Mutating an antibody against a CHC2 zinc finger

The target is a CHC2 zinc finger from Nitrosomonadaceae: MNATMRLLQDIKAYLSPRDFYRIELPTMASPRGDDWVNGGLCPFHADRHPGSYYVNLKTGAFCCFSCDANGGDIVSFLQLRDGLSFREALRKLADEWGV

The starting binder is an antibody Fv: VH: QVQLQHSGGGLEQPGGSLRISCAASGFTFSKHAMSWVRQAPGKGLQWVSTIYKGDRLIHYADSVRGRFTVSRDTSKNMVYLQMNSLRVEDTALYYCVKFSIFSDFWGQGTLVTVSS VL: DIQMTQSPATLSVSPGETVTLSCRASQSINRLLAWYRHKAGQAPMILVSGSGYRASGAPARFSGSGYGTEFTLTITSLQSEDFAVYYCLQPSISGYTFGQGTKVEVK

In silico complex, binder last:
Amino acid sequence: MNATMRLLQDIKAYLSPRDFYRIELPTMASPRGDDWVNGGLCPFHADRHPGSYYVNLKTGAFCCFSCDANGGDIVSFLQLRDGLSFREALRKLADEWGV
Amino acid sequence: QVQLQHSGGGLEQPGGSLRISCAASGFTFSKHAMSWVRQAPGKGLQWVSTIYKGDRLIHYADSVRGRFTVSRDTSKNMVYLQMNSLRVEDTALYYCVKFSIFSDFWGQGTLVTVSS
Amino acid sequence: DIQMTQSPATLSVSPGETVTLSCRASQSINRLLAWYRHKAGQAPMILVSGSGYRASGAPARFSGSGYGTEFTLTITSLQSEDFAVYYCLQPSISGYTFGQGTKVEVK
């Protein structure tokens, strides 16, 4: 495991996907549970109807059944949403979340 | 360049209230977590609170929970610490801090003194 | 709820010496540990983050190491500005925790 992957593992251990999505998805209702939940309006297309976008509050994975945007963790979410490289997404997490 | 400018320190009596503030510049303030850290005379550094972007997630140290409230005004790039029910042990130099493994920044601090 | 314990509490040394400071966490924090130097009258200065990543602007004589619960900061060839108090810090979802500090003083 290289140094960058070790840093990702460490940041993910301290930053809850639940807290991350609570802040980054303003249209997501206050979810119950720790697994797949409705993420509100999809941030990856011009979504007017909540019901197709889901996030996993335990793993950080996400999927939209309308536009097929998906990823396996909160880093992938930032890369796709913000057009960031892996390293840029990690820097954004550390800088914005105080890690 | 990142700058963190303190204001609002001073002297209060036990049971009193005081608000201290920190003005931020040189980064996208509304998108960053901001923290308060204090150091009592002759003591080490102690974390006080952190407010996260969107202002909906806030953590407090147990010693101040229920007495202190952190808030911010993103239109003015200000972070505030409202201190109520002050105790002598709250006497400290208070720093506002932007923690980051990549771009850590500390203000110079403001002194709060609580004494009779 | 993570406790950070630094040792020694005080270290008396001469300029030019090499010293090693220790920090122990009450539970694993992987590599998420930072080291700060705090000189009287100044804001704390970060030296090392992520256990072993030297911070921008920190002198090359500072190096960190560790994983899990045991961490060290090594200062080679101590300079006059290095006589200060050093803190370790863990950032976590339950709140940030500083160690109690190690004072490095001139012998």
């Amino acid at each position: 495991m290289n140094a960058t992957m070790r840093l990702l593992q460490d940041i993910k251990a301290y930053l809850s996907p639940r807290d991350f999505y609570r802040i980054e998805l303003p249209t997501m209702a206050s979810p119950r549970g720790d697994d797949w939940v409705n993420g509100g309006l999809c941030p990856f297309h011009a979504d007017r109807h909540p019901g197709s976008y889901y996030v996993n509050l335990k793993t950080g994975a996400f999927c939209c059944f309308s536009c097929d945007a998906n990823g396996g963790d909160i880093v992938s979410f930032l890369q796709l949403r913000d057009g960031l490289s892996f390293r840029e997404a990690l820097r954004k997490l550390a800088d914005e979340w105080g890690v | 360049q990142v700058q963190l400018q303190h204001s609002g320190g001073g002297l209060e009596q036990p049971g009193g209230s005081l608000r201290i503030s920190c003005a931020a510049s040189g980064f996208t303030f509304s998108k960053h977590a901001m923290s308060w850290v204090r150091q009592a005379p002759g003591k080490g550094l102690q974390w006080v609170s952190t407010i996260y972007k969107g202002d909906r997630l806030i953590h407090y140290a147990d010693s101040v929970r229920g007495r202190f409230t952190v808030s911010r005004d993103t239109s003015k790039n200000m972070v505030y610490l409202q201190m109520n029910s002050l105790r002598v042990e709250d006497t400290a130099l208070y720093y506002c801090v932007k923690f980051s493994i990549f771009s850590d920044f500390w203000g110079q601090g403001t002194l709060v003194t609580v004494s009779s | 709820d993570i406790q950070m314990t630094q040792s020694p509490a005080t270290l008396s040394v001469s300029p030019g010496e090499t010293v090693t400071l220790s920090c122990r966490a009450s539970q694993s924090i992987n590599r998420l540990l930072a080291w700060y130097r705090h000189k009287a009258g100044q804001a704390p200065m970060i030296l090392v983050s992520g256990s072993g990543y030297r911070a921008s602007g920190a002198p090359a004589r500072f190096s960190g190491s560790g994983y899990g619960t045991e961490f060290t900061l090594t200062i080679t060839s101590l300079q006059s500005e290095d006589f200060a108090v050093y803190y370790c810090l863990q950032p976590s979802i339950s709140g940030y925790t500083f160690g109690q500090g190690t004072k490095v003083e001139v012998k």

Numbering is sequential along each chain. Antibody residues are labelled HC (heavy chain) or LC (light chain), and unlabelled residues belong to the target. The site is largely helical, with the LC facing Arg6, Asp10 and Tyr14, and the HC facing Asp19 to Glu24 and Arg91 to Val99. All structures and effects on binding come from computer models, not measurements.

We begin with HC p.Tyr52Phe and LC p.Pro91Arg. The tyrosine rests on Trp97, while the proline only grazes Tyr14 and Gly98. The modelled interface improves, making this the best design so far. HC Phe52 keeps the Trp97 contact, and LC Arg91 hydrogen-bonds to the Val99 backbone. That longer reach may help, although some contacts elsewhere lapse and neither mutation is tested alone.

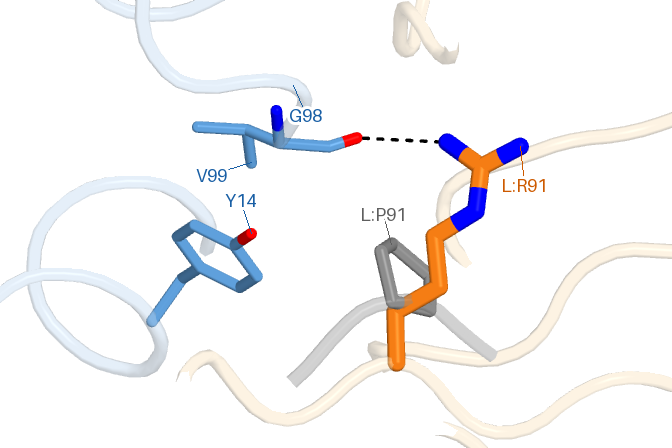
LC p.Pro91Arg near Tyr14, Gly98 and Val99, with the old side chain gray, the new one orange and target residues blue. These views use one predicted model apiece and draw its polar contacts as dashes; the text follows the consensus of the predictions, so the two can differ.

On that background come HC p.Ser100Asn and LC p.Leu32Glu. The serine hydrogen-bonds to Asp95, and the leucine lies against Asp10, Ala13 and Tyr14. The modelled interface deteriorates sharply. The asparagine preserves the bond, but the glutamate loses Ala13 and Tyr14 and sits beside Asp10, where like charges probably repel.

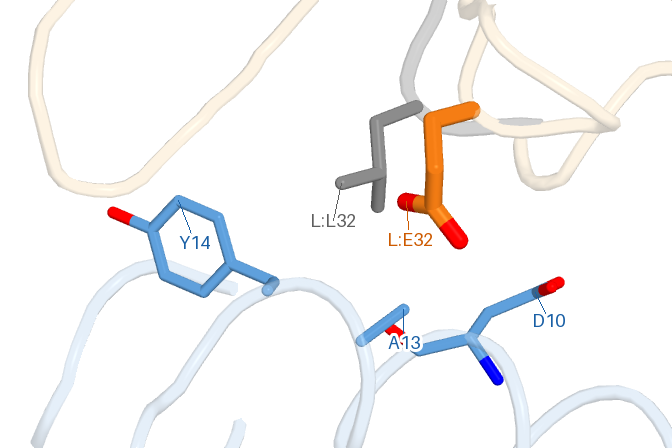
LC p.Leu32Glu near Asp10, Ala13 and Tyr14.

HC p.Arg56Tyr and LC p.Arg31Phe replace arginines that, respectively, hydrogen-bond with Arg22 and form a salt bridge with Asp10. A large deterioration of the modelled interface follows. The tyrosine retains part of the bonding to Arg22. The phenylalanine touches Arg6 and Asp10 but cannot pair with a charge, a plausible cost.

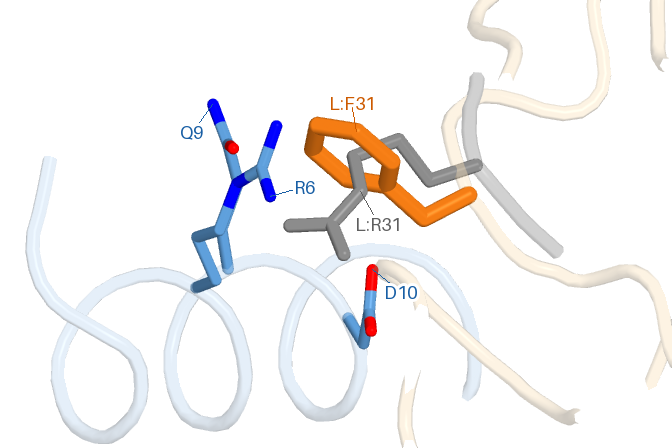
LC p.Arg31Phe near Arg6, Gln9 and Asp10.

Next are LC p.Leu32Trp and LC p.Tyr96Val. The leucine covers Asp10, Ala13 and Tyr14, and the tyrosine hydrogen-bonds to Tyr14 and the Gly98 backbone. Here the modelled interface deteriorates greatly. The valine makes no lasting contact. The tryptophan gains Val99 and a bond to the Asp10 backbone but leaves Ala13, so its bulk may disturb the fit.

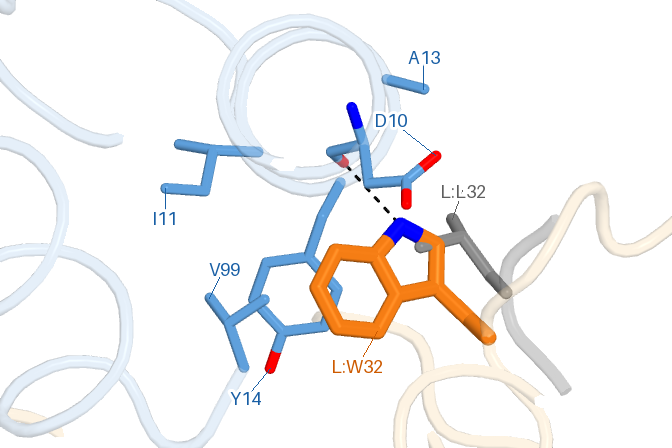
LC p.Leu32Trp near Asp10, Ile11, Ala13, Tyr14 and Val99.

Another variant combines HC p.Lys53Pro, HC p.Phe102Gly and LC p.Tyr96His. The lysine touches Ile23 and pairs with Glu24, the phenylalanine meets Arg91 and Ala94, and the tyrosine bonds to Tyr14 and Gly98. The modelled interface is essentially unchanged, and the variant is not kept. The proline settles on Trp97, while glycine and histidine make no stable contact. The contacts do not explain why so much loss is tolerated.

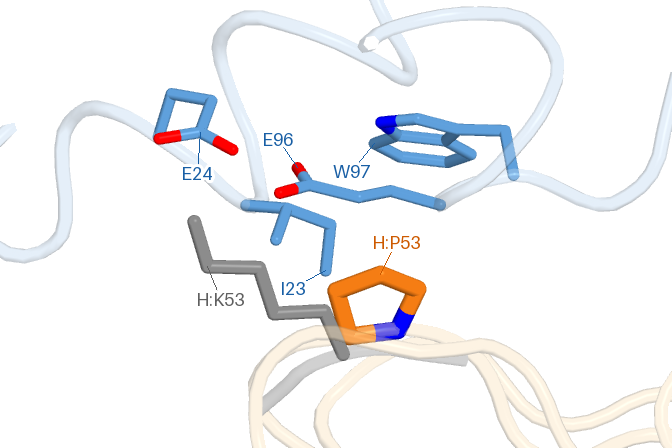
HC p.Lys53Pro near Ile23, Glu24, Glu96 and Trp97.

HC p.Leu57Phe and HC p.Ile101Leu alter side chains lying against Asp19 and Leu7, respectively. The modelled interface deteriorates. Yet the phenylalanine adds Ile23 and Trp97, and the leucine adds Ala94 and Val99. Touching more residues need not mean fitting them better.

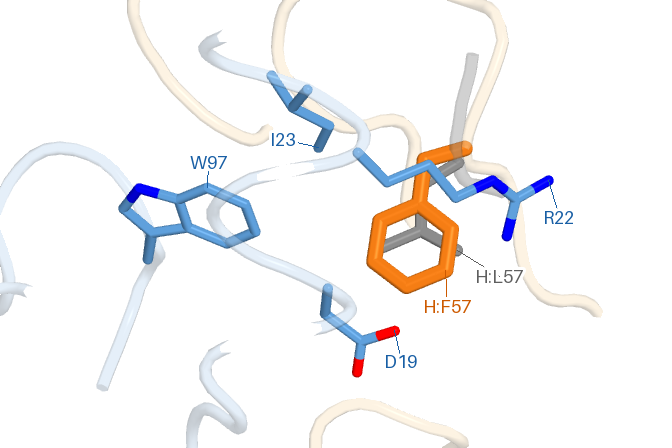
HC p.Leu57Phe near Asp19, Arg22, Ile23 and Trp97.

Now consider HC p.Ala33Tyr with LC p.Gly50Tyr. The alanine touches Trp97 and shares a backbone hydrogen bond with Glu96, while the glycine just brushes Asp10. The modelled interface deteriorates severely, and the antibody has no reliable placement. Either site may lack room for a ring.

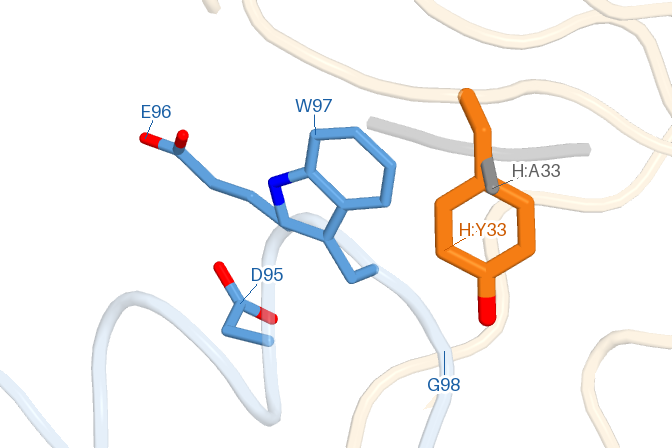
HC p.Ala33Tyr near Asp95, Glu96, Trp97 and Gly98.

HC p.Leu57Ile and HC p.Ser100Asp change the leucine on Asp19 and the serine bonded to Asp95. Deterioration of the modelled interface is severe, leaving no trustworthy contacts to inspect. An aspartate beside Asp95 would be expected to repel it, though the isoleucine may also contribute.

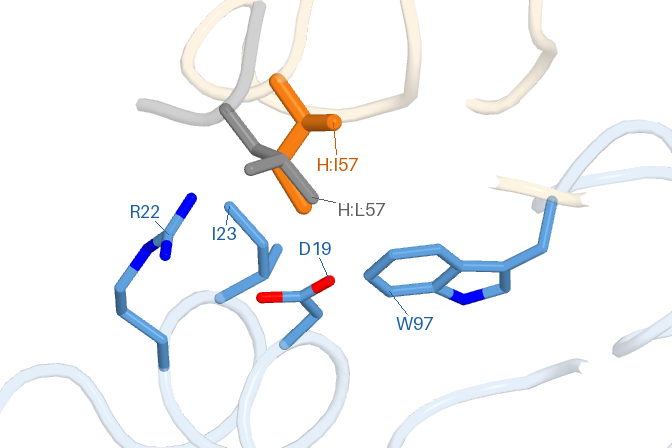
HC p.Leu57Ile near Asp19, Arg22, Ile23 and Trp97.

The next variant carries HC p.Lys31Phe, LC p.Arg91Tyr and LC p.Tyr96Ser. The lysine skims Glu96, the arginine bonds to the Val99 backbone, and the tyrosine bonds to Tyr14 and Gly98. The modelled interface improves, and all three mutations join the best design so far. LC Tyr91 lies against Tyr14 and Val99, HC Phe31 remains marginal, and LC Ser96 has no steady partner. Nonpolar packing by the new tyrosine, perhaps given room by the serine, could explain the gain, but credit cannot be separated.

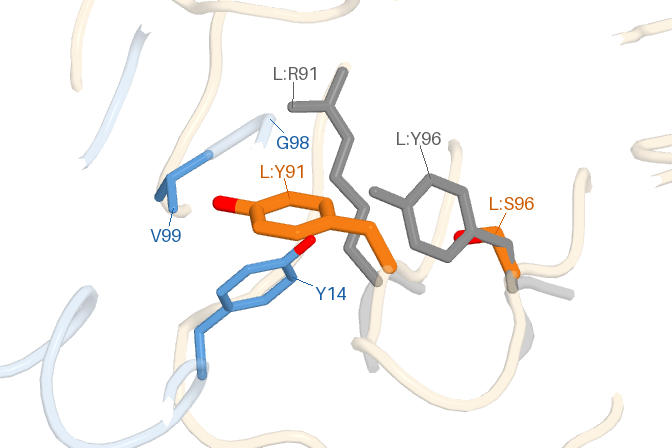
LC p.Arg91Tyr and LC p.Tyr96Ser near Tyr14, Gly98 and Val99.

From this design come HC p.Lys53Phe, LC p.Tyr91Phe and LC p.Ser92Gly. The lysine now pairs with both Glu24 and Glu96, the tyrosine meets Tyr14 and Val99, and the serine grazes Tyr14. The modelled interface deteriorates markedly. HC Phe53 touches Ile23 and Trp97, LC Phe91 loses Val99, and the glycine stays peripheral. HC Arg56 also releases Arg22. Since proline was tolerated in place of the lysine, disturbance of this loop may matter more than the lost charge.

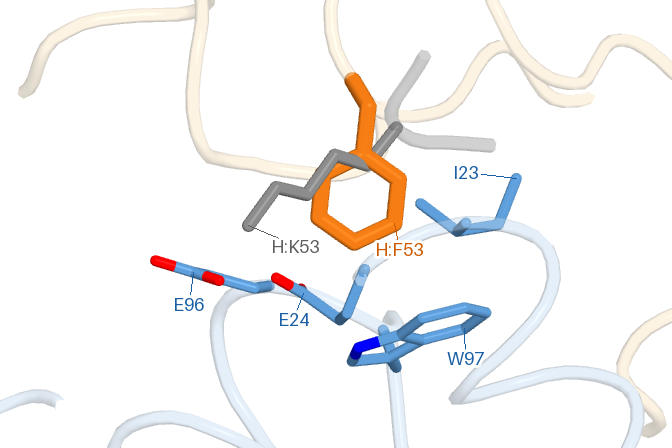
HC p.Lys53Phe near Ile23, Glu24, Glu96 and Trp97.

LC p.Asn30Leu and LC p.Leu32Ser replace an asparagine that scarcely reaches Ala13 and the leucine on Asp10, Ala13 and Tyr14. The modelled interface deteriorates so far that the arrangement becomes uncertain. Serine is probably too small and polar to cover the leucine's patch.

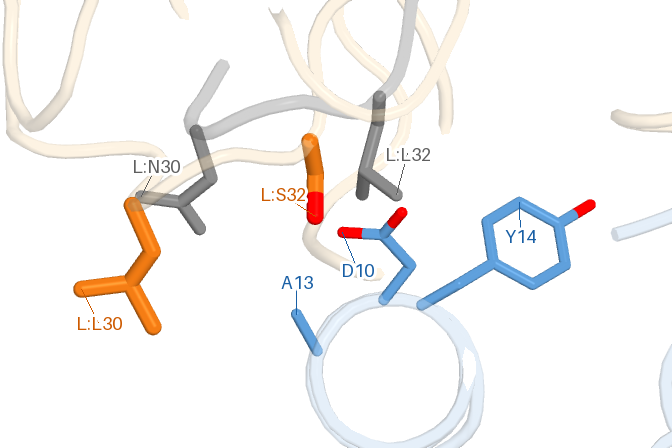
LC p.Leu32Ser and LC p.Asn30Leu near Asp10, Ala13 and Tyr14.

With HC p.Phe99Ser, LC p.Ser92Gly and LC p.Ile93His, the residues replaced are a phenylalanine on Gly98, a serine brushing Tyr14, and an isoleucine against Tyr14 and Trp97. The result is a steep deterioration of the modelled interface. All three newcomers make only glancing contact, and HC Ser100 loses its bond to Asp95. Reduced hydrophobic packing is a likely cause.

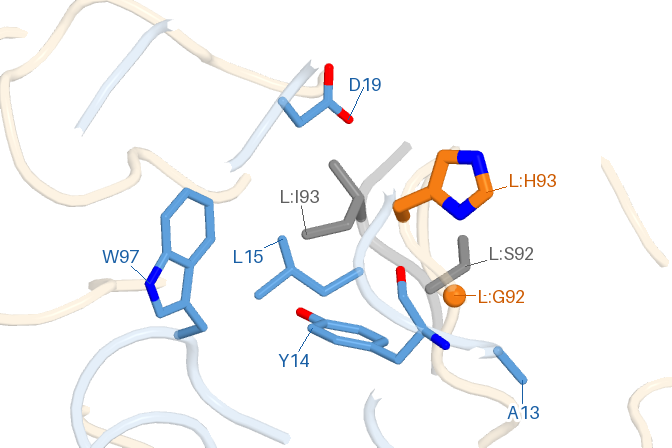
LC p.Ile93His and LC p.Ser92Gly near Ala13, Tyr14, Leu15, Asp19 and Trp97.

HC p.Arg56Phe, HC p.Phe102Glu and LC p.Gly50Asn arrive together. The arginine bonds with Arg22, the phenylalanine meets Leu7, Arg91 and Ala94, and the glycine grazes Asp10. The modelled interface deteriorates greatly, with no dependable structure. Phenylalanine cannot supply the arginine's side-chain hydrogen bond, and glutamate may suit nonpolar Leu7 and Ala94 poorly.

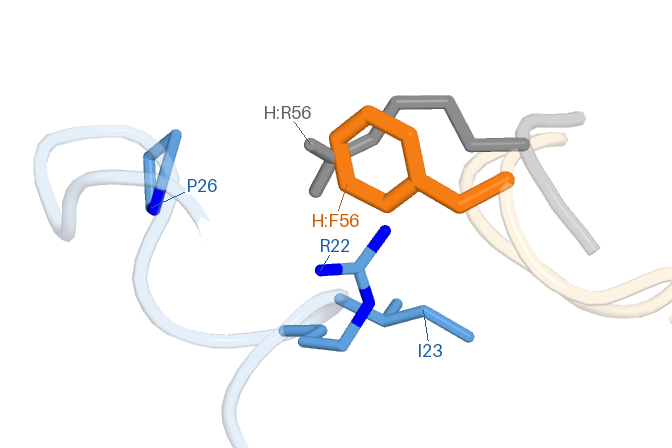
HC p.Arg56Phe near Arg22, Ile23 and Pro26.

Another set is HC p.Ala33Ile, HC p.Leu57Ile and LC p.Arg31Val. The alanine adjoins Glu96 and Trp97, and the leucine Asp19. The arginine pairs with Asp10 and hydrogen-bonds to Gln9 and the Arg6 backbone. The modelled interface deteriorates severely, again without a credible placement. Valine cannot sustain that polar network, and branched isoleucines may crowd their sites.

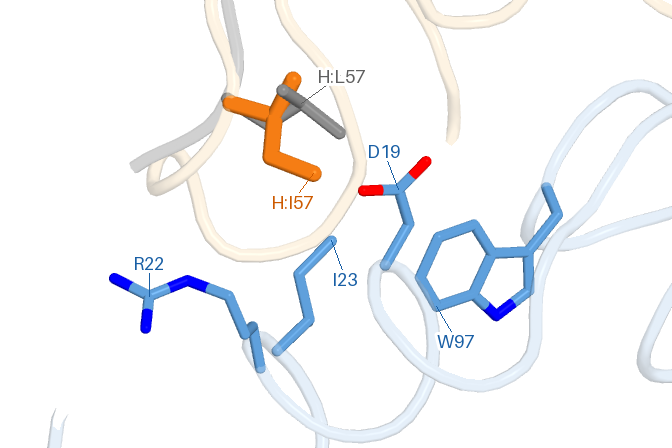
HC p.Leu57Ile near Asp19, Arg22, Ile23 and Trp97.

HC p.His32Tyr, HC p.Phe52Val and LC p.Tyr53Trp change rings resting, in order, on Asp95 and Glu96, on Trp97, and on Leu7. The modelled interface deteriorates substantially. The tyrosine keeps only Asp95, the valine still touches Trp97, and the tryptophan moves to Arg6. HC Ala33 and HC Arg56 lose their hydrogen bonds, suggesting that the HC has shifted.

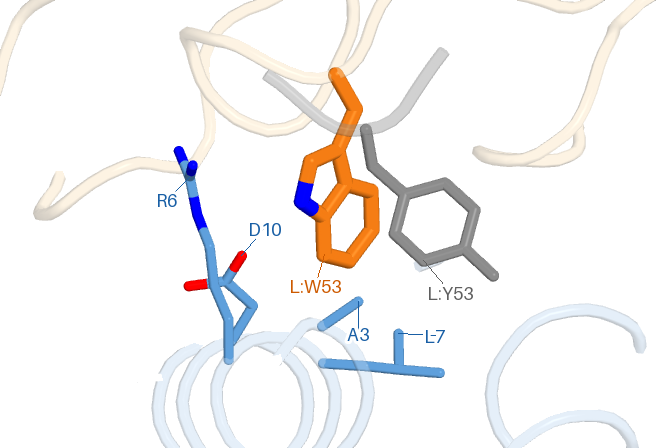
LC p.Tyr53Trp near Ala3, Arg6, Leu7 and Asp10.

HC p.Lys53Ala accompanies LC p.Tyr53Trp in the next variant. The lysine pairs with Glu24 and Glu96, and the tyrosine touches Leu7. Once more the modelled interface deteriorates sharply. The tryptophan spreads over Ala3, Arg6 and Leu7. The alanine takes over the backbone bond to Glu96 from HC Ala33, which slides to Asp95 and leaves Trp97. Either mutation could drive this apparently costly slip.

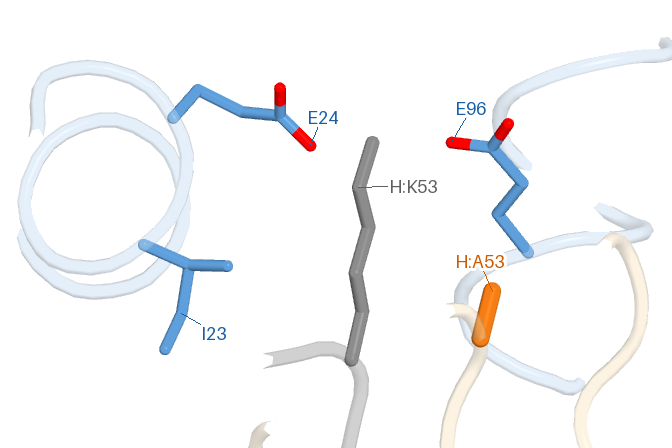
HC p.Lys53Ala near Ile23, Glu24 and Glu96.

The best design overall carries HC p.Lys31Phe, HC p.Tyr52Phe, LC p.Pro91Tyr and LC p.Tyr96Ser. Its modelled interface is confidently placed and improves greatly on the start.

Its sequences are: VH: QVQLQHSGGGLEQPGGSLRISCAASGFTFSFHAMSWVRQAPGKGLQWVSTIFKGDRLIHYADSVRGRFTVSRDTSKNMVYLQMNSLRVEDTALYYCVKFSIFSDFWGQGTLVTVSS VL: DIQMTQSPATLSVSPGETVTLSCRASQSINRLLAWYRHKAGQAPMILVSGSGYRASGAPARFSGSGYGTEFTLTITSLQSEDFAVYYCLQYSISGSTFGQGTKVEVK

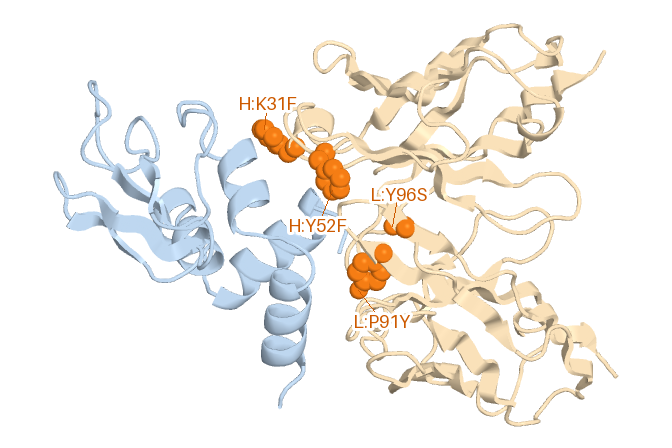
The whole final complex, with the target pale blue, the binder pale orange and side chains that differ from the start as orange spheres.

Because mutations came in groups, advice about any single position is an inference. On the LC, the predictions favor a positive side chain, Arg31, opposite Asp10, and a medium-sized hydrophobic one, Leu32, over Ala13 and Tyr14. They also favor nonpolar packing from LC Tyr91 and LC Ile93 around Tyr14, Trp97 and Val99, while LC position 96 can be small.

On the HC, they favor compact Ala33 beside Glu96, aromatic Phe52 on Trp97, and small, neutral Ser100 bonding to Asp95. HC Arg56 at the Arg22 backbone and HC Leu57 on Asp19 look worth keeping, as does HC Lys53 between Glu24 and Glu96, although its charge is not always required. The predictions disfavor acidic side chains beside Asp10 or Asp95, extra bulk at HC position 33 or LC positions 32, 50 and 53, and packing gained at the expense of the backbone hydrogen bonds to Arg22 and Glu96.